Scientist: The target is coenzyme PQQ synthesis protein D (PqqD) from Cecembia lonarensis, or possibly one domain of it: MHKSIQKETMKVKAESVYRVQEERILFTELGDEGVIYDMGKNDYFSLNETYCSIFLKIRKGLGMAGIVQELVEEYAVDQATCEKEVRDVIQELMKRGFIHEVVA

The starting design is an 81-residue minibinder: KKKKKRKKEKRKRRYYIIFKLLMERFEIVKEEGDEEERRKELKKLLANAKEQLMYIEQSDDDFSEEESQFKYLISLIEEYL

Computed backbone of the complex, before any changes:
């Protein structure tokens, strides 16, 4: 029973894995935050602590489930809330072209 | 006056970070053994550095330090091309 309700939302599965668009963007940490420079657009993007933490976990190869697990342990947050936030961040990073989903 | 100084300092930090990122990437790319891949990557870095320099030159604010940094990076990249 889950057809038209989720039509406009990208489905981020627990087992989904992502990769950074390394050929296009450059990244550096600035304390708990970070910066992405998009070489394709010659543009600069600040990442707040939440975005930066998630981006780093993607970069080291964690999938959705692994990212959520680590964040719940690190920040002692509610799992359902964490899942929603992680999903929202991943959707935004994909929308901007900074990461892409790895299809098995 | 204070708002204008903060805006300029924010822009200086932004240029510096971009310069550092491009320089770091250059140090990796220059060691690429495949000549065609190296030239392709160097041209991408060069285009980005030149675009940033253009923004600085069009600015009403004085970014002389940042301008020198991008000019230096451009000259380094061009030497490898």
């Amino acid at each position: 029973m889950h057809k038209s309700i989720q039509k406009e939302t990208m489905k981020v599965k627990a087992e989904s894995v992502y990769r950074v668009q390394e050929e296009r963007i450059l990244f550096t940490e600035l304390g708990d935050e970070g910066v992405i420079y998009d070489m394709g657009k010659n543009d600069y993007f600040s990442l707040n602590e939440t975005y930066c933490s998630i981006f780093l976990k993607i970069r080291k190869g964690l999938g959705m489930a692994g990212i959520v697990q680590e964040l719940v342990e690190e920040y002692a947050v509610d799992q359902a809330t964490c899942e929603k936030e992680v999903r929202d961040v991943i959707q935004e990073l994909m929308k901007r072209g900074f990461i892409h989903e790895v299809v098995a | 006056k204070k708002k204008k100084k903060r805006k300029k300092e924010k822009r200086k930090r932004r240029y510096y970070i971009i310069f550092k990122l491009l320089m770091e990437r250059f140090e990796i790319v220059k060691e690429e053994g495949d000549e065609e891949e190296r030239r392709k990557e160097l041209k991408k870095l060069l285009a980005n550095a030149k675009e940033q320099l253009m923004y600085i030159e069009q600015s009403d604010d004085d970014f002389s330090e940042e301008e020198s940094q991008f000019k230096y990076l451009i000259s380094l990249i061009e030497e490898y091309l």

How does it sit?

Colleague: Every structure and binding change here is a computer prediction, not a measurement. Two binder helices lie against the target's strands and adjoining loops. On the first, Arg14, Ile17, Ile18, Leu21, Leu22 and Arg25 cover a largely hydrophobic target surface that includes Leu26, Val35, Tyr37 and Tyr44. On the second, Lys44, Asn48 and Glu51 reach toward the target's Glu23, Tyr37, Met39 and Asn42.

Scientist: What does I17M/L22T/N48Y do? Ile17 rests on target Leu30, Val35 and Tyr44, and Leu22 on Tyr37. Asn48 packs against Tyr37 and Met39, hydrogen bonding to Tyr37, Asn42 and the Met39 backbone.

Colleague: The modelled interaction gets much weaker, with no reliable pose. Tyrosine may be too bulky at 48, and threonine offers less nonpolar surface at 22, but the replacements can't be judged separately.

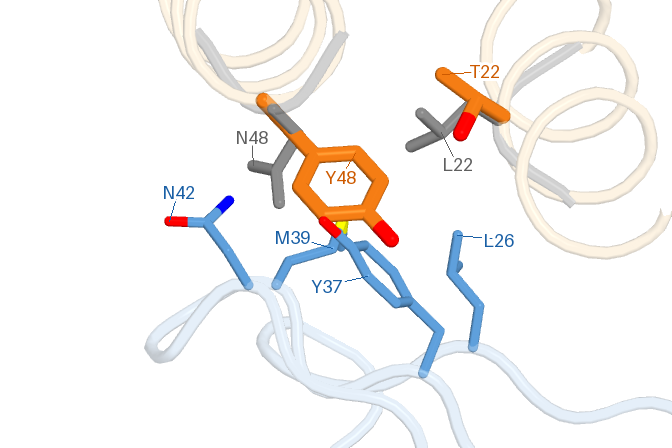
N48Y and L22T are overlaid on the earlier pose near Leu26, Tyr37, Met39 and Asn42, with old side chains gray, new ones orange and target residues blue. Here and below, any dashes link polar atoms that lie close in one sampled model; a bond that most other predictions lack is treated as absent in the text.

Scientist: And R14K/E31Q/K43E? Arg14 lies against target Tyr44, while Glu31 and Lys43 have no steady partners.

Colleague: That variant is expected to be a weaker binder. Lys14 still meets Tyr44, the other two remain free, and binder Glu51 even gains a hydrogen bond to target Asn42. The contacts don't explain the decline.

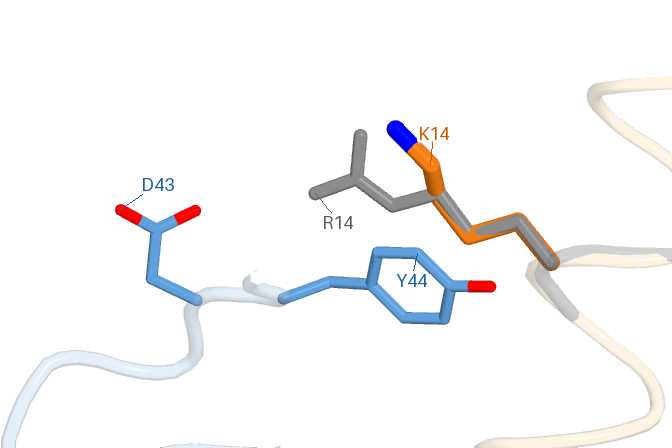
R14K is shown beside target Asp43 and Tyr44.

Scientist: What about K44L/N48A/Q52N? Lys44 lies on target Met39 and hydrogen bonds to the Glu23 backbone. Asn48 has its bonds around Tyr37, Met39 and Asn42, and Gln52 grazes Tyr37 and Asn42.

Colleague: The modelled interaction gets stronger, making this the running best. Leu44 and Ala48 pack on Met39, and binder Leu22 shifts its contact from Tyr37 to Met39. The old hydrogen bonds go, but Asn52 makes one to Tyr37. Methionine's greasy side chain plausibly prefers these nonpolar neighbours, though the credit belongs to the set.

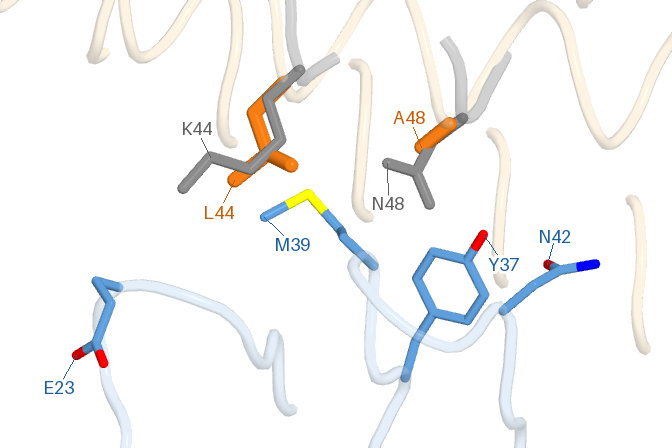
N48A and K44L are shown with target Glu23, Tyr37, Met39 and Asn42.

Scientist: On that background, take R14I/L21F/N52K. Arg14 meets target Tyr44, Leu21 sits on Leu26, Phe27 and Thr28, and Asn52 bonds to Tyr37.

Colleague: Expect a much weaker binder, for which no trustworthy placement emerges. Phenylalanine may crowd the strand beneath position 21, and lysine is probably too long to reproduce asparagine's bond.

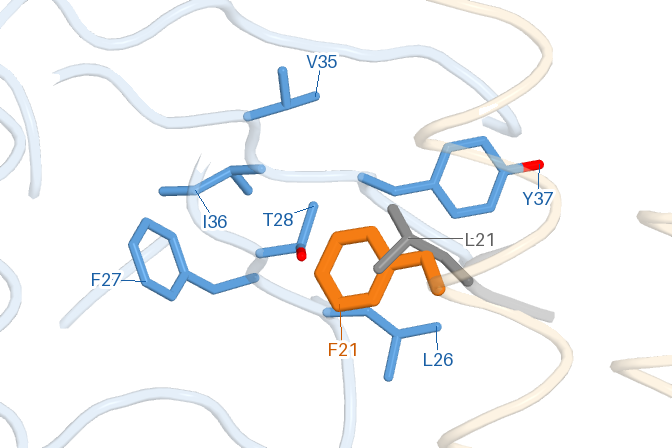
L21F is shown with target Leu26, Phe27, Thr28, Val35, Ile36 and Tyr37.

Scientist: How does R14K/I18L/Y55S fare? Arg14 touches target Tyr44, Ile18 spans Tyr37 and Tyr44, and Tyr55 brushes Asn42.

Colleague: The modelled interaction gets far weaker, and the pose is uncertain. Lysine at 14 kept its contact earlier, so suspicion falls more on the other two. Leucine branches differently from isoleucine and may fit poorly between the target's tyrosines.

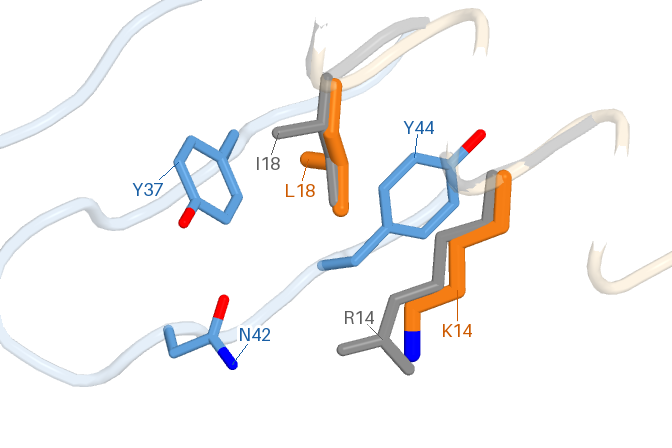
I18L and R14K are overlaid on the earlier pose near target Tyr37, Asn42 and Tyr44.

Scientist: Consider L21F/E51L/N52E. Leu21 covers target Leu26 through Thr28, Glu51 leans on Asn42, and Asn52 bonds to Tyr37.

Colleague: This is expected to be a much weaker binder, with no dependable pose. Phenylalanine may be too large at 21, but both variants carrying it also replace Asn52, so either change could be responsible.

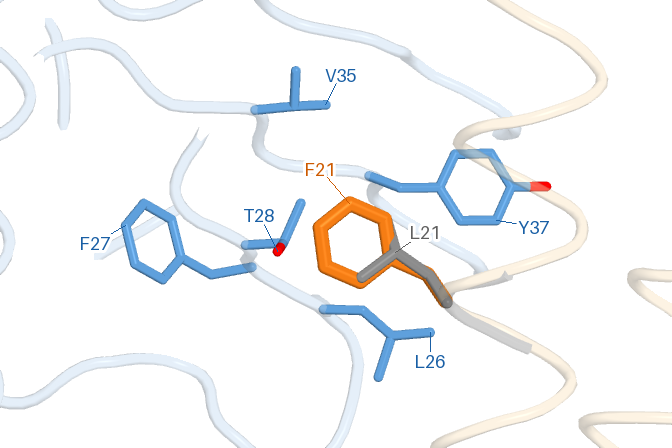
L21F is overlaid on the earlier pose near target Leu26, Phe27, Thr28, Val35 and Tyr37.

Scientist: What happens with R14K/E41Q/Y55E? Arg14 rests on target Tyr44, Glu41 has no regular contact, and Tyr55 skims Asn42.

Colleague: It is expected to be a stronger binder and becomes the running best. Lys14 keeps Tyr44, Gln41 grazes target Glu23, and Glu55 hydrogen bonds to Asn42. Binder Arg25 also gains bonds to the backbone of target Glu22 and Ile25. Those bonds probably help, as might removing a negative charge near Glu23. Since R14K also appears in weaker variants, it is a less obvious source of the gain.

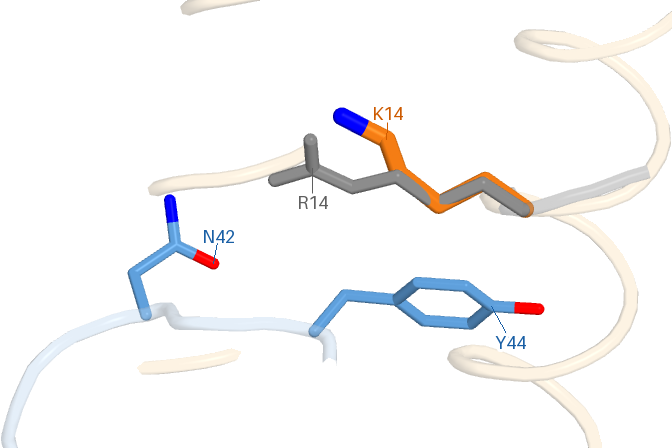
R14K is shown with target Asn42 and Tyr44.

Scientist: Building on that, what about K40R/L45I/Q58N? Only Leu45 has a steady contact, with target Met39.

Colleague: The modelled interaction is about unchanged, so the running best stays. Ile45 only brushes Met39, Arg40 skims target Glu23, and Asn58 stays clear. Conservative replacements at the rim seem to be tolerated.

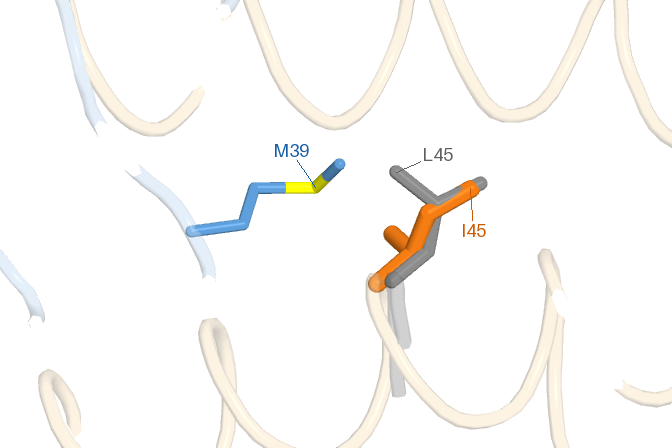
L45I is shown beside target Met39.

Scientist: And R13I/R25T/L44D? Arg13 grazes target Leu30. Arg25 lies on Leu26 and bonds to the Glu22 and Ile25 backbone, while Leu44 packs on Met39.

Colleague: The modelled interaction gets much weaker, leaving no credible pose. Threonine probably can't reach the backbone groups that arginine does, and aspartate would put a charge against methionine, near an already acidic target loop.

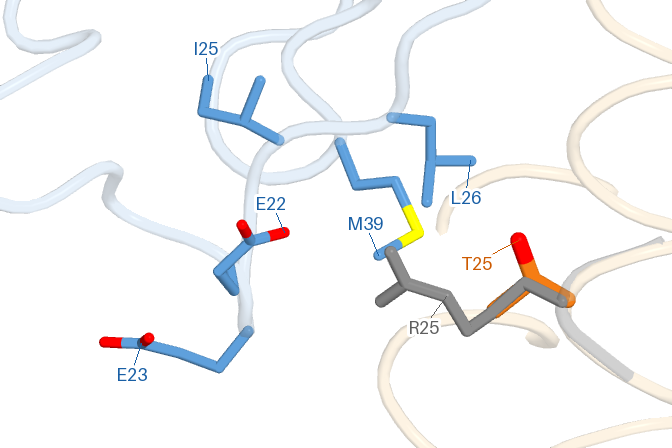
R25T is overlaid on the earlier pose near target Glu22, Glu23, Ile25, Leu26 and Met39.

Scientist: What of R13E/L22A/Q41I? Arg13 and Gln41 lightly touch target Leu30 and Glu23, respectively, and Leu22 now contacts Leu26, Tyr37 and Met39.

Colleague: A far weaker binder is expected, and its position is unresolved. Leu22 links the target's strands to its Met39 loop, so alanine would likely leave a hole amid the hydrophobic contacts.

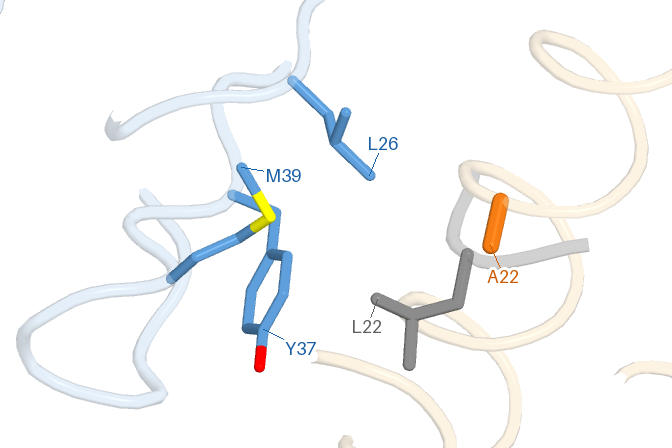
L22A is shown with target Leu26, Tyr37 and Met39.

Scientist: Take K3E/I28E/L45I. Lys3 and Ile28 make no lasting contact, and Leu45 rests on target Met39.

Colleague: It is expected to bind about as well as the running best, which is retained. Neither glutamate engages the target, Ile45 again just grazes Met39, and binder Arg25 loses its bond to target Ile25. That bond, and close packing at 45, appear dispensable.

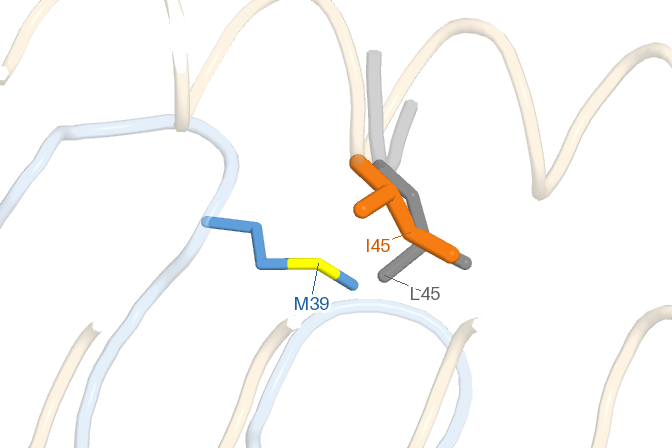
L45I is drawn next to target Met39.

Scientist: How about R13E/I18V/R25N? Arg13 skims target Leu30, Ile18 bridges Tyr37 and Tyr44, and Arg25 holds Leu26 and the Glu22 and Ile25 backbone.

Colleague: The modelled interaction gets much weaker, and the binder shifts. Glu13 brushes Tyr44, Val18 keeps only Tyr37, and Asn25 bonds to the target's Phe27 backbone. Binder Lys14 and Leu21 find new contacts, but Leu22, Leu44 and Leu45 all leave Met39. The shorter side chains may let the binder slide, sacrificing that cluster.

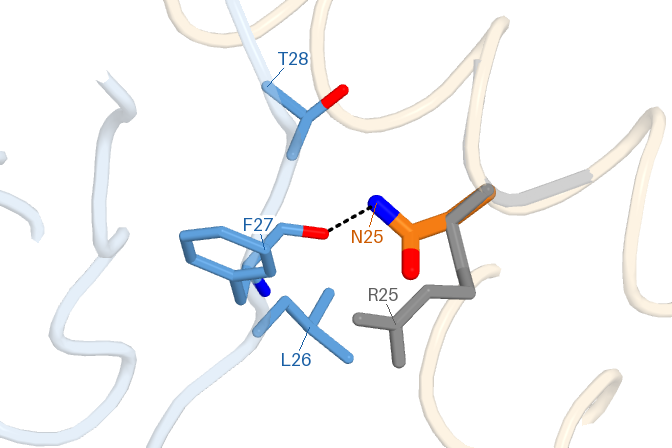
R25N is shown near target Leu26, Phe27 and Thr28, with the old binder overlaid on the new pose.

Scientist: What does K14T/I17N/A48V give? Lys14 touches target Tyr44, Ile17 lies on Val35 and Tyr44, and Ala48 now sits against Tyr37 and Met39.

Colleague: It gives what is expected to be a much weaker binder, without a convincing pose. Asparagine brings a polar group onto a hydrophobic patch, threonine shortens the reach toward Tyr44, and valine may not fit alanine's space. Any of these could contribute.

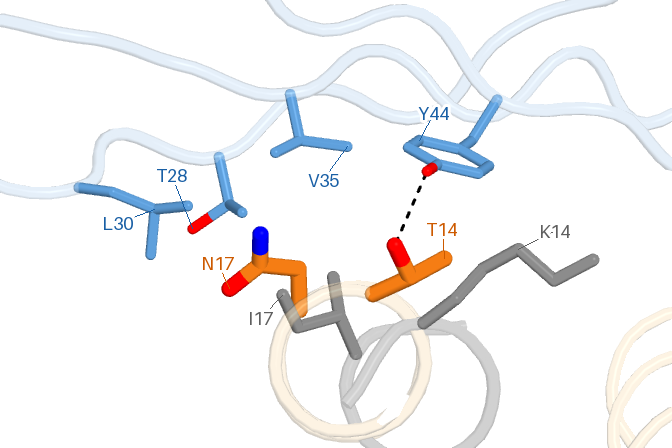
I17N and K14T are shown with target Thr28, Leu30, Val35 and Tyr44.

Scientist: And Q41H/L45R/A48V? Gln41 brushes target Glu23, Leu45 meets Met39, and Ala48 contacts both Tyr37 and Met39.

Colleague: Here the modelled interaction gets far weaker, and the arrangement is in doubt. The recurrence of valine suggests that 48 has little room for branching, although arginine's charge beside Met39 could also hurt.

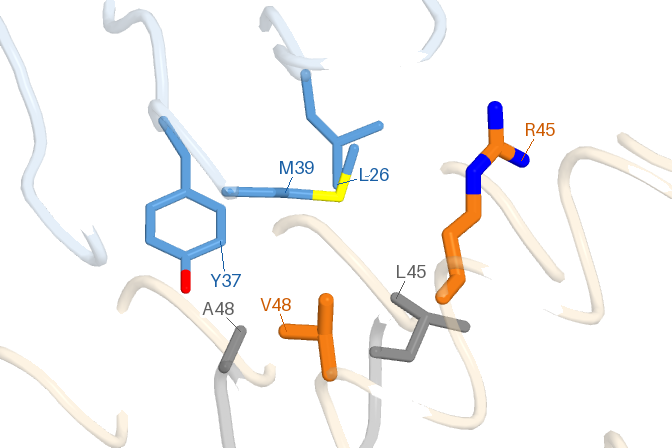
A48V and L45R are shown with target Leu26, Tyr37 and Met39.

Scientist: What about R13I/L21I/L45A? Arg13 grazes target Leu30, Leu21 covers Leu26 through Thr28, and Leu45 packs on Met39.

Colleague: That is expected to be a much weaker binder. Ile13 skims Tyr44, Ala45 loses contact, and Ile21 trades Phe27 for Val35 and Tyr37. Binder Lys14 and Glu24 gain hydrogen bonds, but Ile17 loses target Val35, Ile18 loses Tyr44, and Leu22 loses Met39. Altered branching at 21 may disturb packing along the helix more than new bonds can repay.

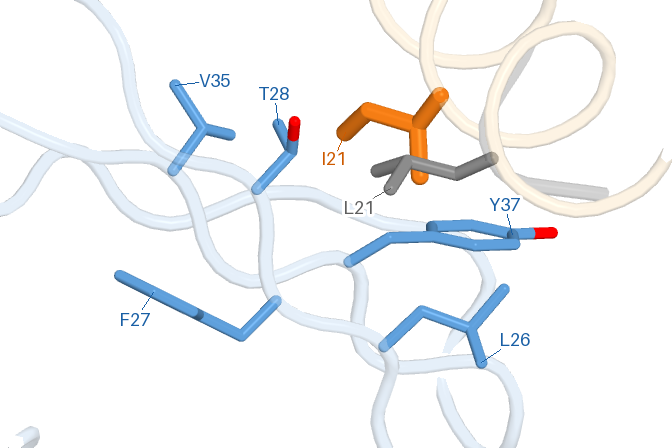
L21I is shown with target Leu26, Phe27, Thr28, Val35 and Tyr37.

Scientist: Consider L22F/R25A/L44A. Leu22 touches target Leu26, Tyr37 and Met39. Arg25 lies on Leu26 and bonds to the nearby backbone, and Leu44 rests on Met39.

Colleague: The modelled interaction gets much weaker, with no well-defined pose. Alanine can't make arginine's side-chain bonds and offers Met39 less cover than leucine. Phenylalanine may meanwhile overfill position 22.

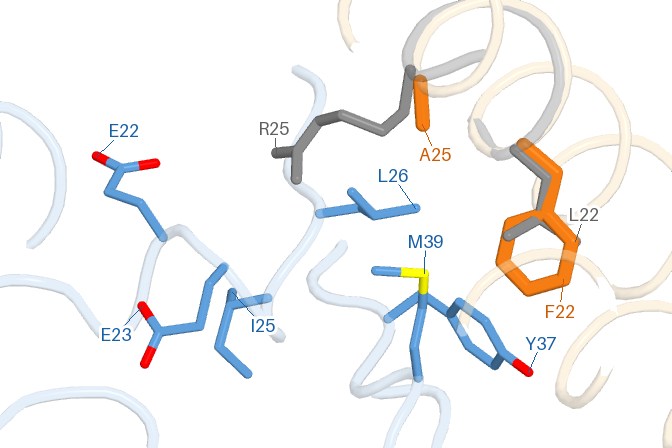
R25A and L22F are overlaid on the earlier pose near target Glu22, Glu23, Ile25, Leu26, Tyr37 and Met39.

Scientist: How does R13N/K14Y/N52L compare? Arg13 brushes target Leu30, Lys14 lies on Tyr44, and Asn52 now bonds to both Tyr37 and Asn42.

Colleague: A far weaker binder is expected. Asn13 has no steady partner, Tyr14 keeps Tyr44, and Leu52 packs on Tyr37 without hydrogen bonding. Binder Ile17 comes off Val35 and Tyr44, and Glu55 loses its bond to Asn42. The likely cost is twofold: polar target groups lose partners, and the bulkier ring may displace Ile17.

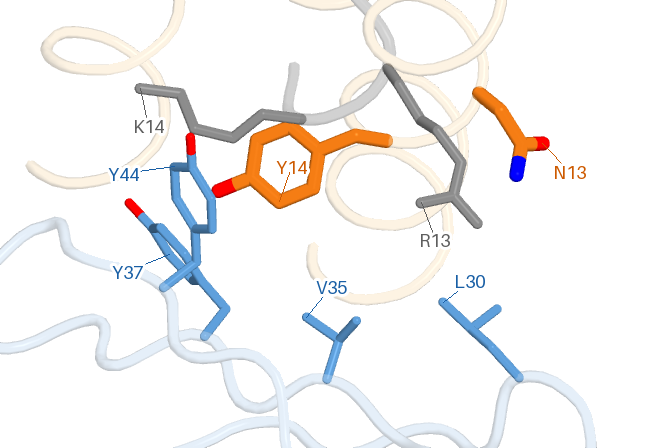
K14Y and R13N are shown with target Leu30, Val35, Tyr37 and Tyr44.

Scientist: And L21V/L44T/E51D? Leu21 sits on target Leu26 through Thr28, Leu44 on Met39, and Glu51 on Asn42.

Colleague: The modelled interaction gets weaker, and the pose moves. Val21 contacts Thr28, Val35 and Tyr37, Thr44 keeps Met39, and Asp51 loses touch. Binder Lys14 and Ile18 pick up contacts around target Asn42, but Ile18 loses Tyr44, Leu22 loses Met39, and Arg25 loses its Glu22 bond. The resemblance to the isoleucine variant suggests that leucine's shape at 21 helps seat the helix.

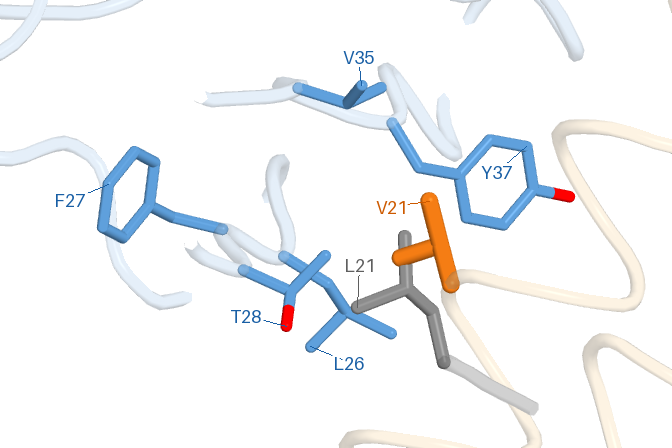
L21V is shown with target Leu26, Phe27, Thr28, Val35 and Tyr37.

Scientist: What happens with K14D/L44M/A48L? Lys14 meets target Tyr44, Leu44 meets Met39, and Ala48 sits against Tyr37 and Met39.

Colleague: It is expected to be a much weaker binder and can't be placed with confidence. Leucine probably crowds position 48, while aspartate lacks the long side chain that lysine and arginine lay against Tyr44.

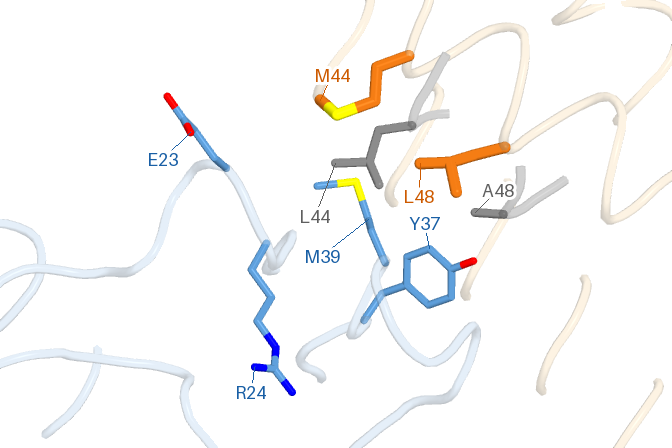
A48L and L44M are shown with target Glu23, Arg24, Tyr37 and Met39.

Scientist: Which design is best overall?

Colleague: The one combining K44L/N48A/Q52N with R14K/E41Q/Y55E. It is expected to be a much stronger binder than the start, and its interface is predicted with confidence.

Its sequence is: KKKKKRKKEKRKRKYYIIFKLLMERFEIVKEEGDEEERRKQLKLLLAAAKENLMEIEQSDDDFSEEESQFKYLISLIEEYL

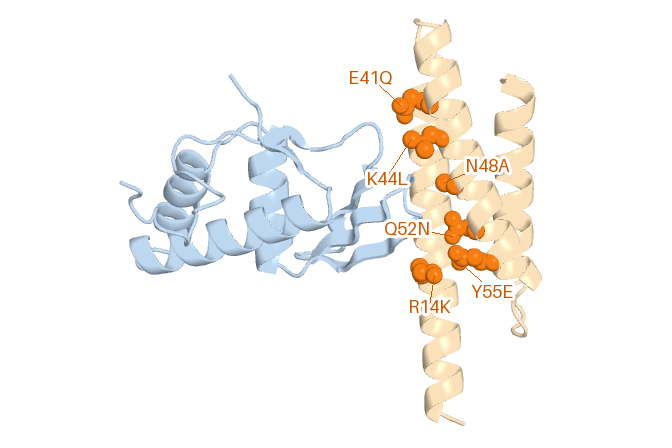
The final complex shows the target in pale blue, the binder in pale orange and side chains differing from the start as orange spheres.

Scientist: So what does this target want from a binder?

Colleague: The predictions favor closely fitted aliphatic side chains along its strands: binder Ile17 and Ile18 over target Val35, Tyr37 and Tyr44, and binder Leu21 and Leu22 around target Leu26. Target Met39 suits a nonpolar surround of Leu22, Leu44, a small Ala48, and leucine or isoleucine at 45.

At the edges, they favor lysine or arginine at 14 against target Tyr44, and Arg25 reaching the target's backbone. Binder Glu51, Asn52 and Glu55 give target Asn42 polar neighbours, with Asn52 also bonding to Tyr37.

They argue against bulk at 48, reshaping 18, 21 or 22, shortening 25, and putting polar groups at 17 or charges against Met39. Because the replacements come in groups, each single-position preference remains an inference. Overall, the predictions favor preserving the hydrophobic fit and adding hydrogen bonds around it.